The target is a DUF952 domain-containing protein from Alphaproteobacteria, possibly one domain of a longer chain, and the binder is an antibody Fv.

Target: MRTIYKICDAAAWRDAERAAVYRGSADDARDGFIHFSTAPQLAGTLARHYAGKADLKLIAVDAAALGDRLRWEPSRGGELFPHLYGELPISAVTGVHDLATRPDGSHLVPELAP

Starting Fv: VH: QVQLVQSGAEVKKPGSSVKVSCKASGGSLSIATFSWVRQAPGQGLEWMGWIGTDRGDPNYAQKFQGRVIITADESSNTAYMELNSLKSEDTAVYYCAKRGLSFVRTGGGSYVYMDNIWGQGTMVTVSS VL: DIVLTQTPLSLPVSLGDQASISCRSSQSWLNSDGYIRLHWYLQKPGQSPKLLIYKASTRASGVPDRFSGSGSGTDFTLKISRVEAEDLGVYFCSQMDPEGTETFGAGTKLELK

Computed backbone of the complex, before any changes:
């Protein structure tokens, strides 16, 4: 519950590191907040939205560092997903992982604590 | 201040194609979504598709699948919509709309709003 | 495919009246994030649409607090507590389904009696 994850293009993450802040993707802009997933939600997010896409980073974030701008709202299947109504400061990031792709286009997700 | 300026009105014959441009200007643009929506005379709004500026993969309304091509050129901050095999019922005003996040700093962090800016519209008339 | 049904299609008012516009979605909200993607627009005569409310209830930047949005499940409402002349025009709701397809309601014309 303390760690949440953002799937992000590697190029966008390099830009965020230079700016010290990540400001979201086009999908986030469409929806009006930055989308995150919990560890159990990642496989579904990858399969539904990122199948076959390469050059991705998995960004681990301390949910407590985001304060009340982080809201848990219903999404696919009625399940609550973390949505950030603000910028993601790099200081809230607890880890950055590469998401390697398999030949079939699925992703190798590193072992994550729930 | 971001503005969206669309290309000018066009008169087309049935069977031809039209390509409408939508240039974002003024201010700094974050990653955004561009949508295309048309409005036939006296009618409501009809969504045609959208494209994100970060990945370039468009999403199209089923009605227009196979006839519409939506693209974006990040270097020029311009989105395009091309509609092929025009028919008289394609006569409409074609709007582009941009959705982006606007961030306003506060003492303890940032606050976000969804920006949604529409172009002035492009009248496309299809007549023989 | 989502179908959005707006009622009424025409809403005559006097200035200063309260106004209420309904948008009903054909799609269930228990299994989707569609309420997050329900938005309201105002199109004044001769103008492009402008966003009023996003995510069912959040006012867009610069929108007066006399506008409010509410709703859950399939039923959503836009309210204007005191109609002003600048509020006249056609109101559209929109919703994006989980597959990324957007649909607009047919519109509600807010007009003087």
């Amino acid at each position: 519950m303390r760690t949440i994850y953002k799937i992000c293009d590697a190029a966008a993450w390099r830009d965020a590191e230079r700016a010290a802040v990540y400001r979201g993707s086009a999908d986030d802009a469409r929806d009006g907040f930055i989308h995150f997933s919990t560890a159990p939600q990642l496989a579904g997010t990858l399969a539904r939205h990122y199948a076959g896409k390469a050059d991705l980073k998995l960004i681990a974030v301390d949910a407590a560092a985001l304060g009340d701008r982080l809201r848990w709202e219903p999404s696919r299947g009625g399940e609550l997903f973390p949505h950030l109504y603000g910028e993601l400061p790099i200081s809230a990031v607890t880890g950055v992982h590469d998401l390697a792709t398999r030949p079939d286009g699925s992703h190798l997700v590193p072992e994550l604590a729930p | 201040q971001v503005q969206l300026v669309q290309s000018g009105a066009e008169v087309k014959k049935p069977g031809s194609s039209v390509k409408v441009s939508c240039k974002a200007s003024g201010g700094s643009l974050s990653i955004a979504t561009f949508s295309w929506v048309r409005q036939a005379p006296g009618q409501g709004l009809e969504w045609m598709g959208w494209i994100g500026t970060d990945r370039g993969d468009p999403n199209y309304a089923q009605k227009f699948q196979g006839r519409v091509i939506i693209t974006a050129d990040e270097s020029s901050n311009t989105a395009y919509m091309e509609l092929n095999s025009l028919k008289s019922e394609d006569t409409a005003v074609y709007y582009c709309a941009k959705r982006g996040l606007s961030f306003v700093r506060t003492g303890g962090g940032s606050y976000v709003y969804m920006d949604n800016i529409w172009g002035q519209g492009t009248m496309v008339t299809v007549s023989s | 495919d989502i179908v959005l049904t707006q009622t009424p299609l025409s809403l005559p008012v006097s200035l200063g009246d309260q106004a209420s516009i309904s948008c009903r979605s054909s799609q269930s909200w228990l299994n989707s994030d569609g309420y997050i993607r329900l938005h309201w627009y105002l199109q004044k005569p001769g103008q492009s649409p402008k966003l009023l409310i996003y995510k069912a209830s959040t006012r867009a930047s610069g929108v007066p607090d006399r506008f409010s949005g509410s709703g859950s499940g399939t039923d959503f409402t836009l309210k204007i507590s005191r109609v002003e002349a600048e509020d006249l025009g056609v109101y559209f709701c929109s919703q994006m389904d989980p597959e990324g397809t957007e649909t607009f309601g047919a519109g509600t014309k807010l007009e003087l009696k």

The site centers on a helical stretch from Ala26 to Asp31 and its flanking loops, with Arg69 and Tyr85 to Glu87 alongside. H: and L: mark the binder's heavy and light chains, numbered sequentially, and unprefixed residues belong to the target. All structures here are modeled, so every effect on binding is a prediction rather than a measurement. Each mutant is built on and compared with the working design, the best so far.

## Mutant 1

H:Gly100→Lys/H:Phe103→Leu alters CDR-H3, where the glycine grazes Ala29 and the phenylalanine packs against Arg23, Gly86 and Glu87. The calculation strongly disfavors the pair and finds no reliable pose. Lysine may crowd the helix, or leucine may cover too little of the ring's patch.

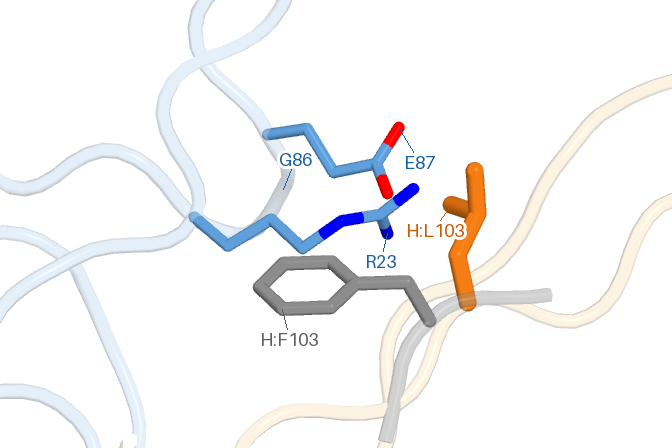
H:Phe103→Leu near Arg23, Gly86 and Glu87, with the old side chain gray, the new one orange and target residues blue. Dashes in these pictures mark polar contacts in a single prediction; the discussion ignores those that don't recur across predictions.

## Mutant 2

H:Ser110→Leu replaces a CDR-H3 serine that hydrogen-bonds to Arg69 and the Glu87 backbone. This mutant is predicted to bind far more weakly, with no dependable pose. A purely hydrophobic side chain probably suits this charged spot poorly.

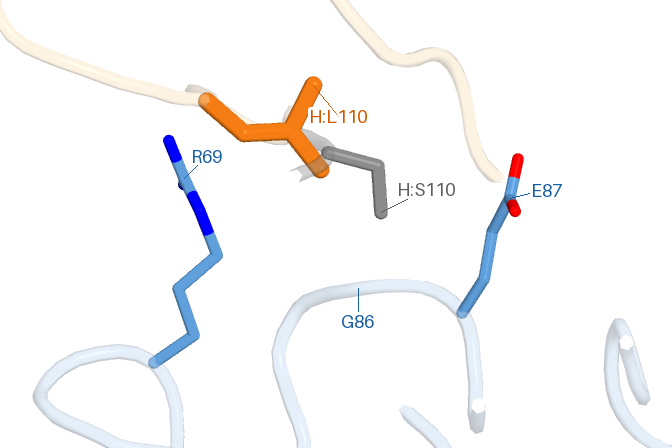
H:Ser110→Leu with Arg69, Gly86 and Glu87.

## Mutant 3

In H:Asp54→Gly/H:Phe103→Ile, the CDR-H2 aspartate hydrogen-bonds to the Ala26 backbone, despite like-charged Asp9 nearby, while the phenylalanine lies on Arg23, Gly86 and Glu87. The result is strongly disfavored, and its placement is uncertain. Losing either the hydrogen bond or the flat ring could be responsible.

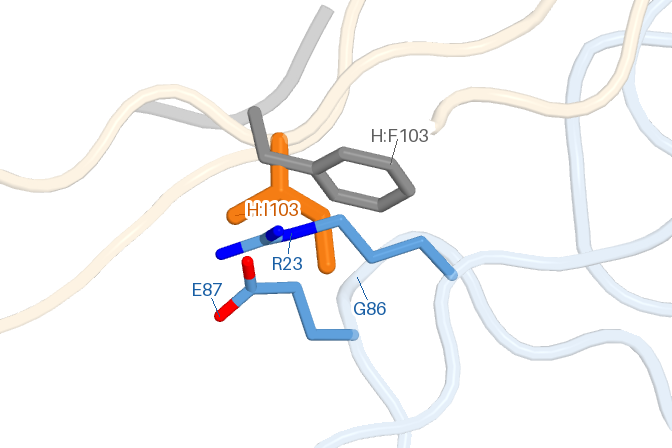
H:Phe103→Ile overlaid on the working design's pose, by Arg23, Gly86 and Glu87.

## Mutant 4

H:Val112→Ala/L:Ile36→Leu changes a CDR-H3 contact with Tyr85 and a CDR-L1 contact with Phe33. The pair is predicted to bind more tightly and becomes the working design. Both contacts persist, H:Ala112 adds a backbone-to-backbone hydrogen bond with Tyr85, and H:Leu101 reaches Phe33. The smaller side chain may let the backbones approach, though leucine could also contribute.

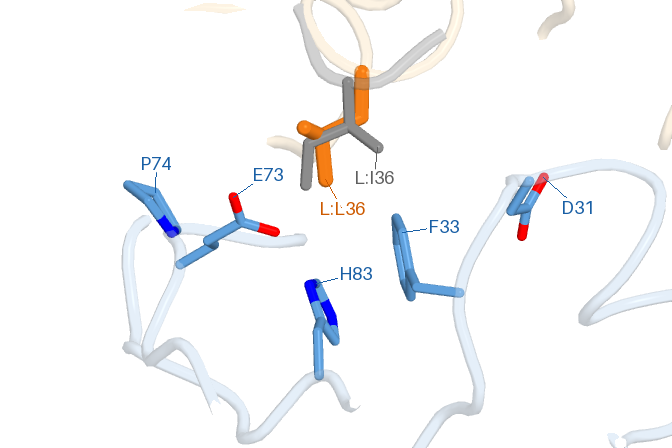
L:Ile36→Leu among Asp31, Phe33, Glu73, Pro74 and His83.

## Mutant 5

H:Leu101→Ile/H:Tyr113→Asn changes a leucine resting on Asp28, Ala29, Gly32 and Phe33, plus a tyrosine with no lasting target contact. The calculation disfavors it. Isoleucine keeps the same neighbors, but L:Pro98 loses Arg76. Branching near the backbone may fit less well, or the tyrosine may support CDR-H3.

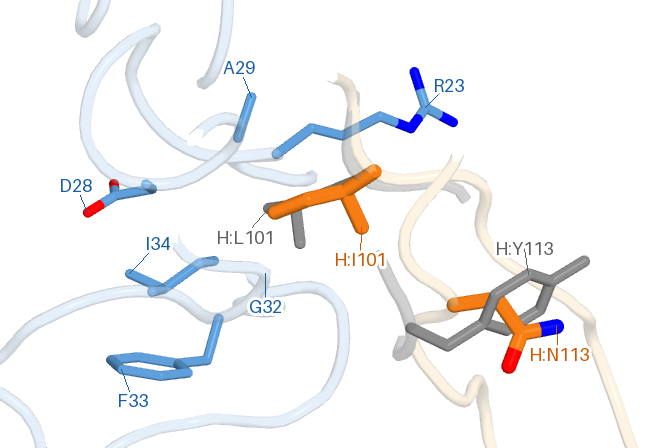
H:Leu101→Ile/H:Tyr113→Asn with Asp28, Ala29, Gly32 and Phe33.

## Mutant 6

H:Ala32→Pro/H:Ala112→Thr involves a CDR-H1 alanine brushing Ala26 and Ala29, and the alanine bonded to Tyr85. Predicted binding is much weaker, and no convincing pose emerges. Proline may distort CDR-H1. Threonine is about the size of the original valine, so bulk alone is an unlikely explanation.

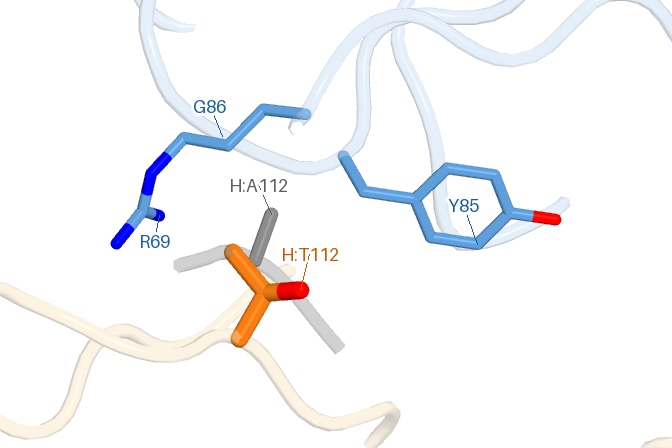
H:Ala112→Thr beside Arg69, Tyr85 and Gly86.

## Mutant 7

In H:Met114→Ile/L:Gly100→Tyr, the methionine only skims Ala29, Arg30 and Gly32, and the CDR-L3 glycine has no stable target contact. Favored by the calculation, the pair is carried forward. Isoleucine packs on Gly32, while H:Arg99 gains Ala29 and a hydrogen bond to the Arg30 backbone, although L:Pro98 loses Arg76. The tyrosine makes no steady contact here, so a better-seated CDR-H3 is a plausible but unisolated cause.

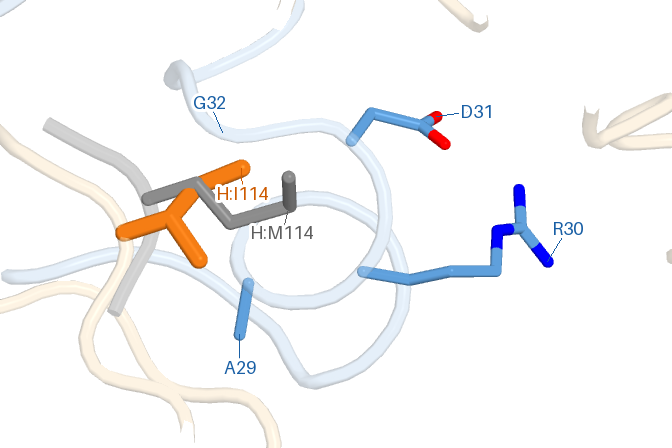
H:Met114→Ile next to Ala29, Arg30, Asp31 and Gly32.

## Mutant 8

H:Asp54→Trp/H:Gly100→Trp replaces the aspartate lying against Ser25 and Ala26 and the glycine beside Ala29. It is heavily disfavored, with no trustworthy pose. There is probably too little room along the helix for one or both rings.

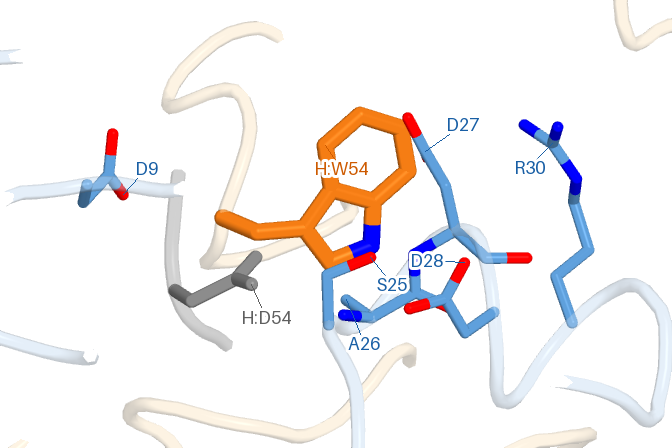
H:Asp54→Trp superposed on the working design's pose, near Asp9, Ser25, Ala26 and Asp27.

## Mutant 9

H:Asp57→Trp/L:Pro98→Asp changes the CDR-H2 salt-bridge partner of Lys53 and a CDR-L3 proline just touching Arg30. The mutant is predicted to bind more weakly. Tryptophan packs on Lys53, the new aspartate merely grazes Arg48, and H:Thr106 gains a hydrogen bond to Arg69. These gains may not repay the lost charge pair or the proline's rigidity.

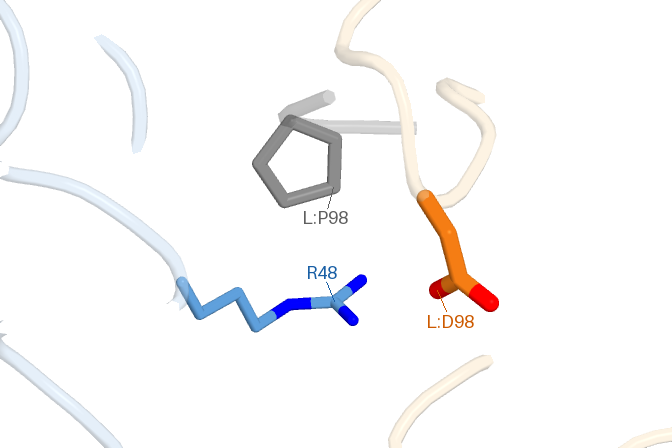
L:Pro98→Asp near Arg48, with the previous binder overlaid on the new pose.

## Mutant 10

In H:Ser110→Gly/L:Leu36→Lys, the serine currently hydrogen-bonds to the side chain and backbone of Glu87, and the leucine now lies against Glu73. The calculation strongly disfavors this combination. Lysine forms a salt bridge with Glu73, but glycine retains only its backbone bond to Arg69. H:Thr33 also loses its bond to Ala26, and L:Asp33 leaves Pro74. Giving up Glu87 plausibly contributes to the drop.

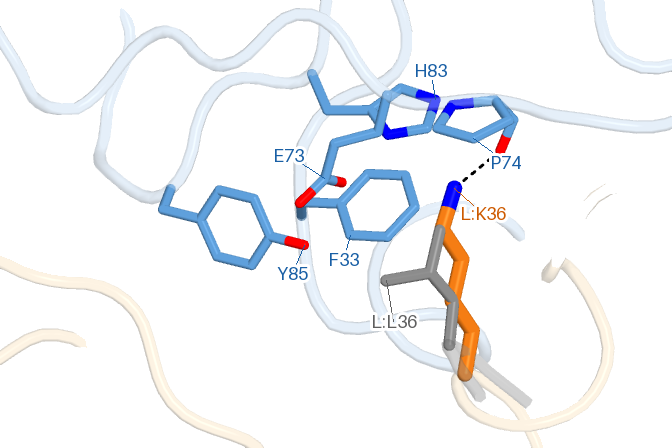
L:Leu36→Lys with Phe33, Glu73, Pro74, His83 and Tyr85.

## Mutant 11

H:Asp54→Ala/L:Trp29→Thr removes the carboxylate beside Ala26 and a CDR-L1 ring with no persistent target contact. Much weaker binding is predicted, without a credible pose. Every replacement of H:Asp54 so far has fared badly, suggesting its hydrogen bond matters, but each came with another substitution. The tryptophan may also brace its own loop.

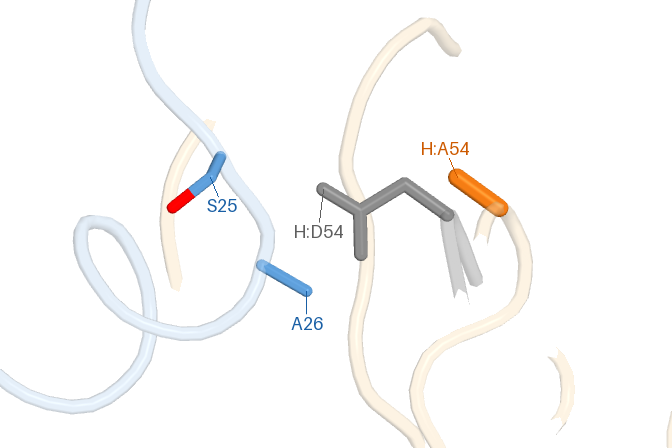
H:Asp54→Ala placed on the working design's pose, beside Ser25 and Ala26.

## Mutant 12

H:Ile114→Tyr enlarges the residue packed on Gly32. On its own, this substitution is strongly disfavored. Tyrosine reaches Asp31 too, and L:Leu36 regains Phe33, but H:Arg99 loses Ala29 and its Arg30 backbone bond, and the H:Asp57 salt bridge to Lys53 breaks. The ring likely wedges the heavy chain out of position.

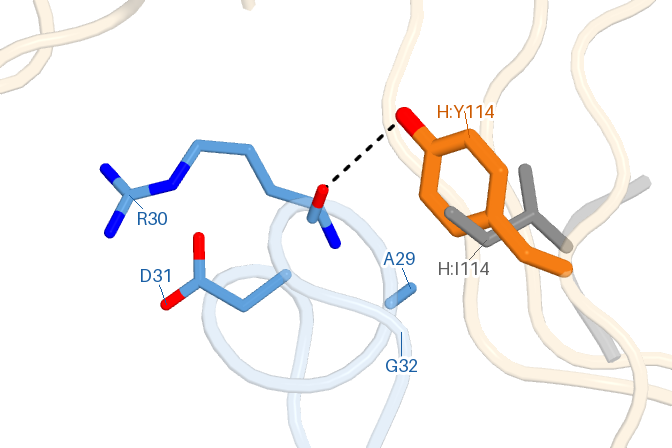
H:Ile114→Tyr against Ala29, Arg30, Asp31 and Gly32.

## Mutant 13

H:Ala112→Gly/L:Tyr35→Arg changes the alanine on Tyr85 and a CDR-L1 tyrosine lightly touching Pro74. The pair is predicted to bind more weakly. Glycine keeps the backbone bond but not the packing, arginine finds no steady partner, and H:Leu101 loses Asp28. New contacts from H:Thr106 to Arg69 and L:Lys55 to Gly32 apparently fall short. Alanine's methyl group may be worth keeping.

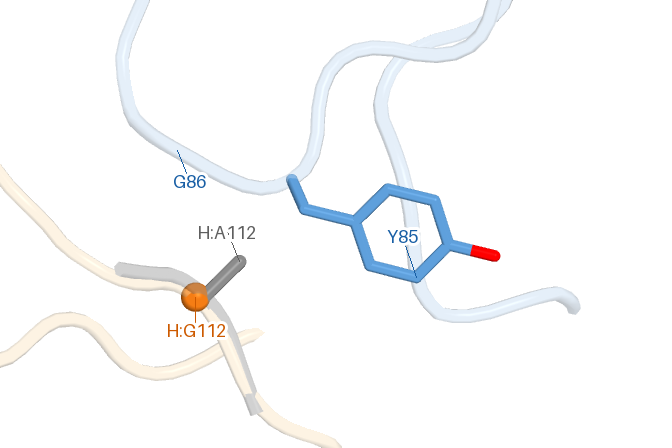
H:Ala112→Gly beside Tyr85 and Gly86.

## Mutant 14

H:Leu101→Val/H:Tyr111→Phe shortens the leucine spanning Asp28 to Phe33 and removes the hydroxyl from a CDR-H3 tyrosine packed on Arg69. Though conservative, the pair is heavily disfavored and yields no reliable pose. Valine branches early, as isoleucine does, so leucine's shape may matter, but the hydroxyl could too.

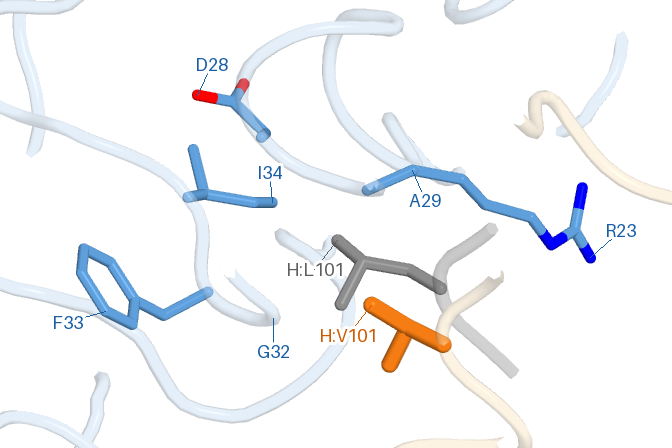
H:Leu101→Val near Asp28, Ala29, Gly32 and Phe33.

## Mutant 15

Next is H:Ile31→Val/H:Gly109→Glu/H:Ser110→Arg/L:Asp33→Asn. The CDR-H1 isoleucine packs on Ser25 and Ala26, the glycine grazes Arg69, and the serine bonds to Arg69 and Glu87. The CDR-L1 aspartate touches Pro74 and Ser75 and bonds to the Arg76 backbone.

The calculation favors the set, which becomes the working design. Valine keeps its contacts, and glutamate forms a salt bridge with Arg69. Arginine retains the backbone bond to Arg69 and packs on Glu87, while asparagine bonds to the Pro74 backbone. H:Leu101 loses Phe33. Charge matching at Arg69 and Glu87 is a reasonable explanation, and fits leucine and glycine faring poorly at H:110, but no substitution is isolated.

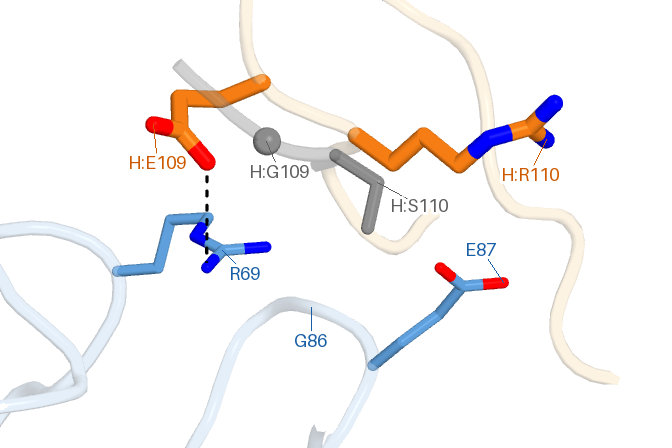
H:Ser110→Arg/H:Gly109→Glu with Arg69, Gly86 and Glu87.

## Mutant 16

L:Asn33→Arg replaces the amide that bonds to Pro74 and packs on Pro74 and Ser75. Weaker binding is predicted. Only the Pro74 packing survives, which suggests that a short polar group, like asparagine or the earlier aspartate, meets this backbone better.

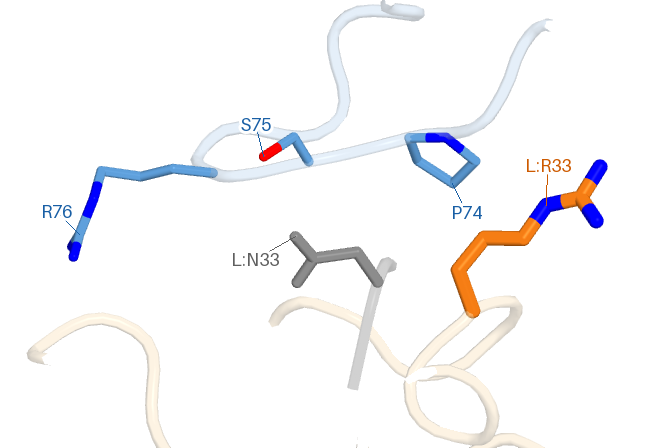
L:Asn33→Arg by Pro74, Ser75 and Arg76.

## Mutant 17

H:Asn116→Glu changes a CDR-H3 residue that makes no steady target contact. The mutant is predicted to bind more tightly and is kept. Glutamate has no steady contact either; elsewhere, L:Tyr100 gains His49 and L:Lys55 loses a hydrogen bond to Tyr85. The contacts do not clearly explain the improvement.

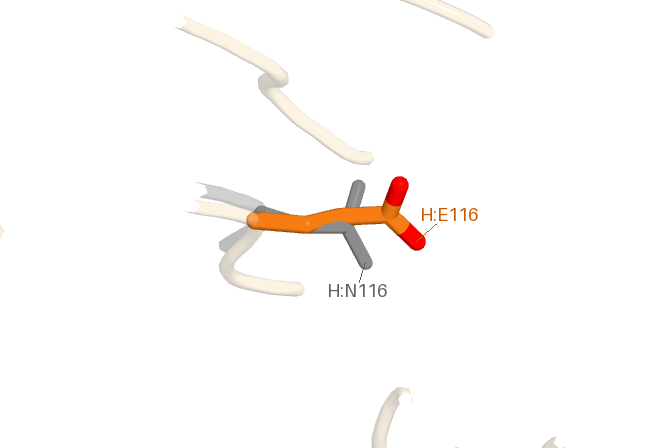
H:Asn116→Glu, with no target residue close enough to draw.

## What this target wants

The best design is mutant 17, which also carries the substitutions of mutants 4, 7 and 15. It has a confidently modeled interface and is predicted to bind far more tightly than the starting Fv.

Final Fv: VH: QVQLVQSGAEVKKPGSSVKVSCKASGGSLSVATFSWVRQAPGQGLEWMGWIGTDRGDPNYAQKFQGRVIITADESSNTAYMELNSLKSEDTAVYYCAKRGLSFVRTGGERYAYIDEIWGQGTMVTVSS VL: DIVLTQTPLSLPVSLGDQASISCRSSQSWLNSNGYLRLHWYLQKPGQSPKLLIYKASTRASGVPDRFSGSGSGTDFTLKISRVEAEDLGVYFCSQMDPEYTETFGAGTKLELK

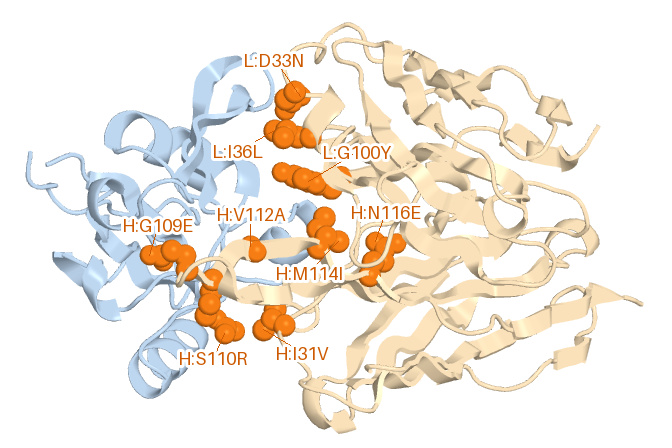
The final complex, with the target pale blue, the binder pale orange and substituted side chains as orange spheres.

The predictions favor a close fit along the helix, with H:Asp54 bonded to Ala26, a glycine at H:100, and aliphatic H:Leu101 and H:Ile114 against Gly32. Arg30 is surrounded by H:Thr33, H:Trp50, H:Arg99, L:Met96 and L:Tyr100. Around Tyr85 to Glu87, the favored designs keep aromatic H:Phe103 and small H:Ala112.

Toward the edges, they favor complementary polar groups: H:Glu109 for Arg69, H:Asp57 for Lys53, and a short polar residue at L:33. In the final model, H:Arg110 forms a salt bridge with Glu87 and H:Tyr111 hydrogen-bonds to Asp68.

The clearest things to avoid, each tested alone, are leucine at H:110, tyrosine at H:114 and arginine at L:33. The calculation also disfavors bulk at H:100 and replacing H:Asp54, H:Leu101 or H:Phe103, though that evidence comes only from paired substitutions.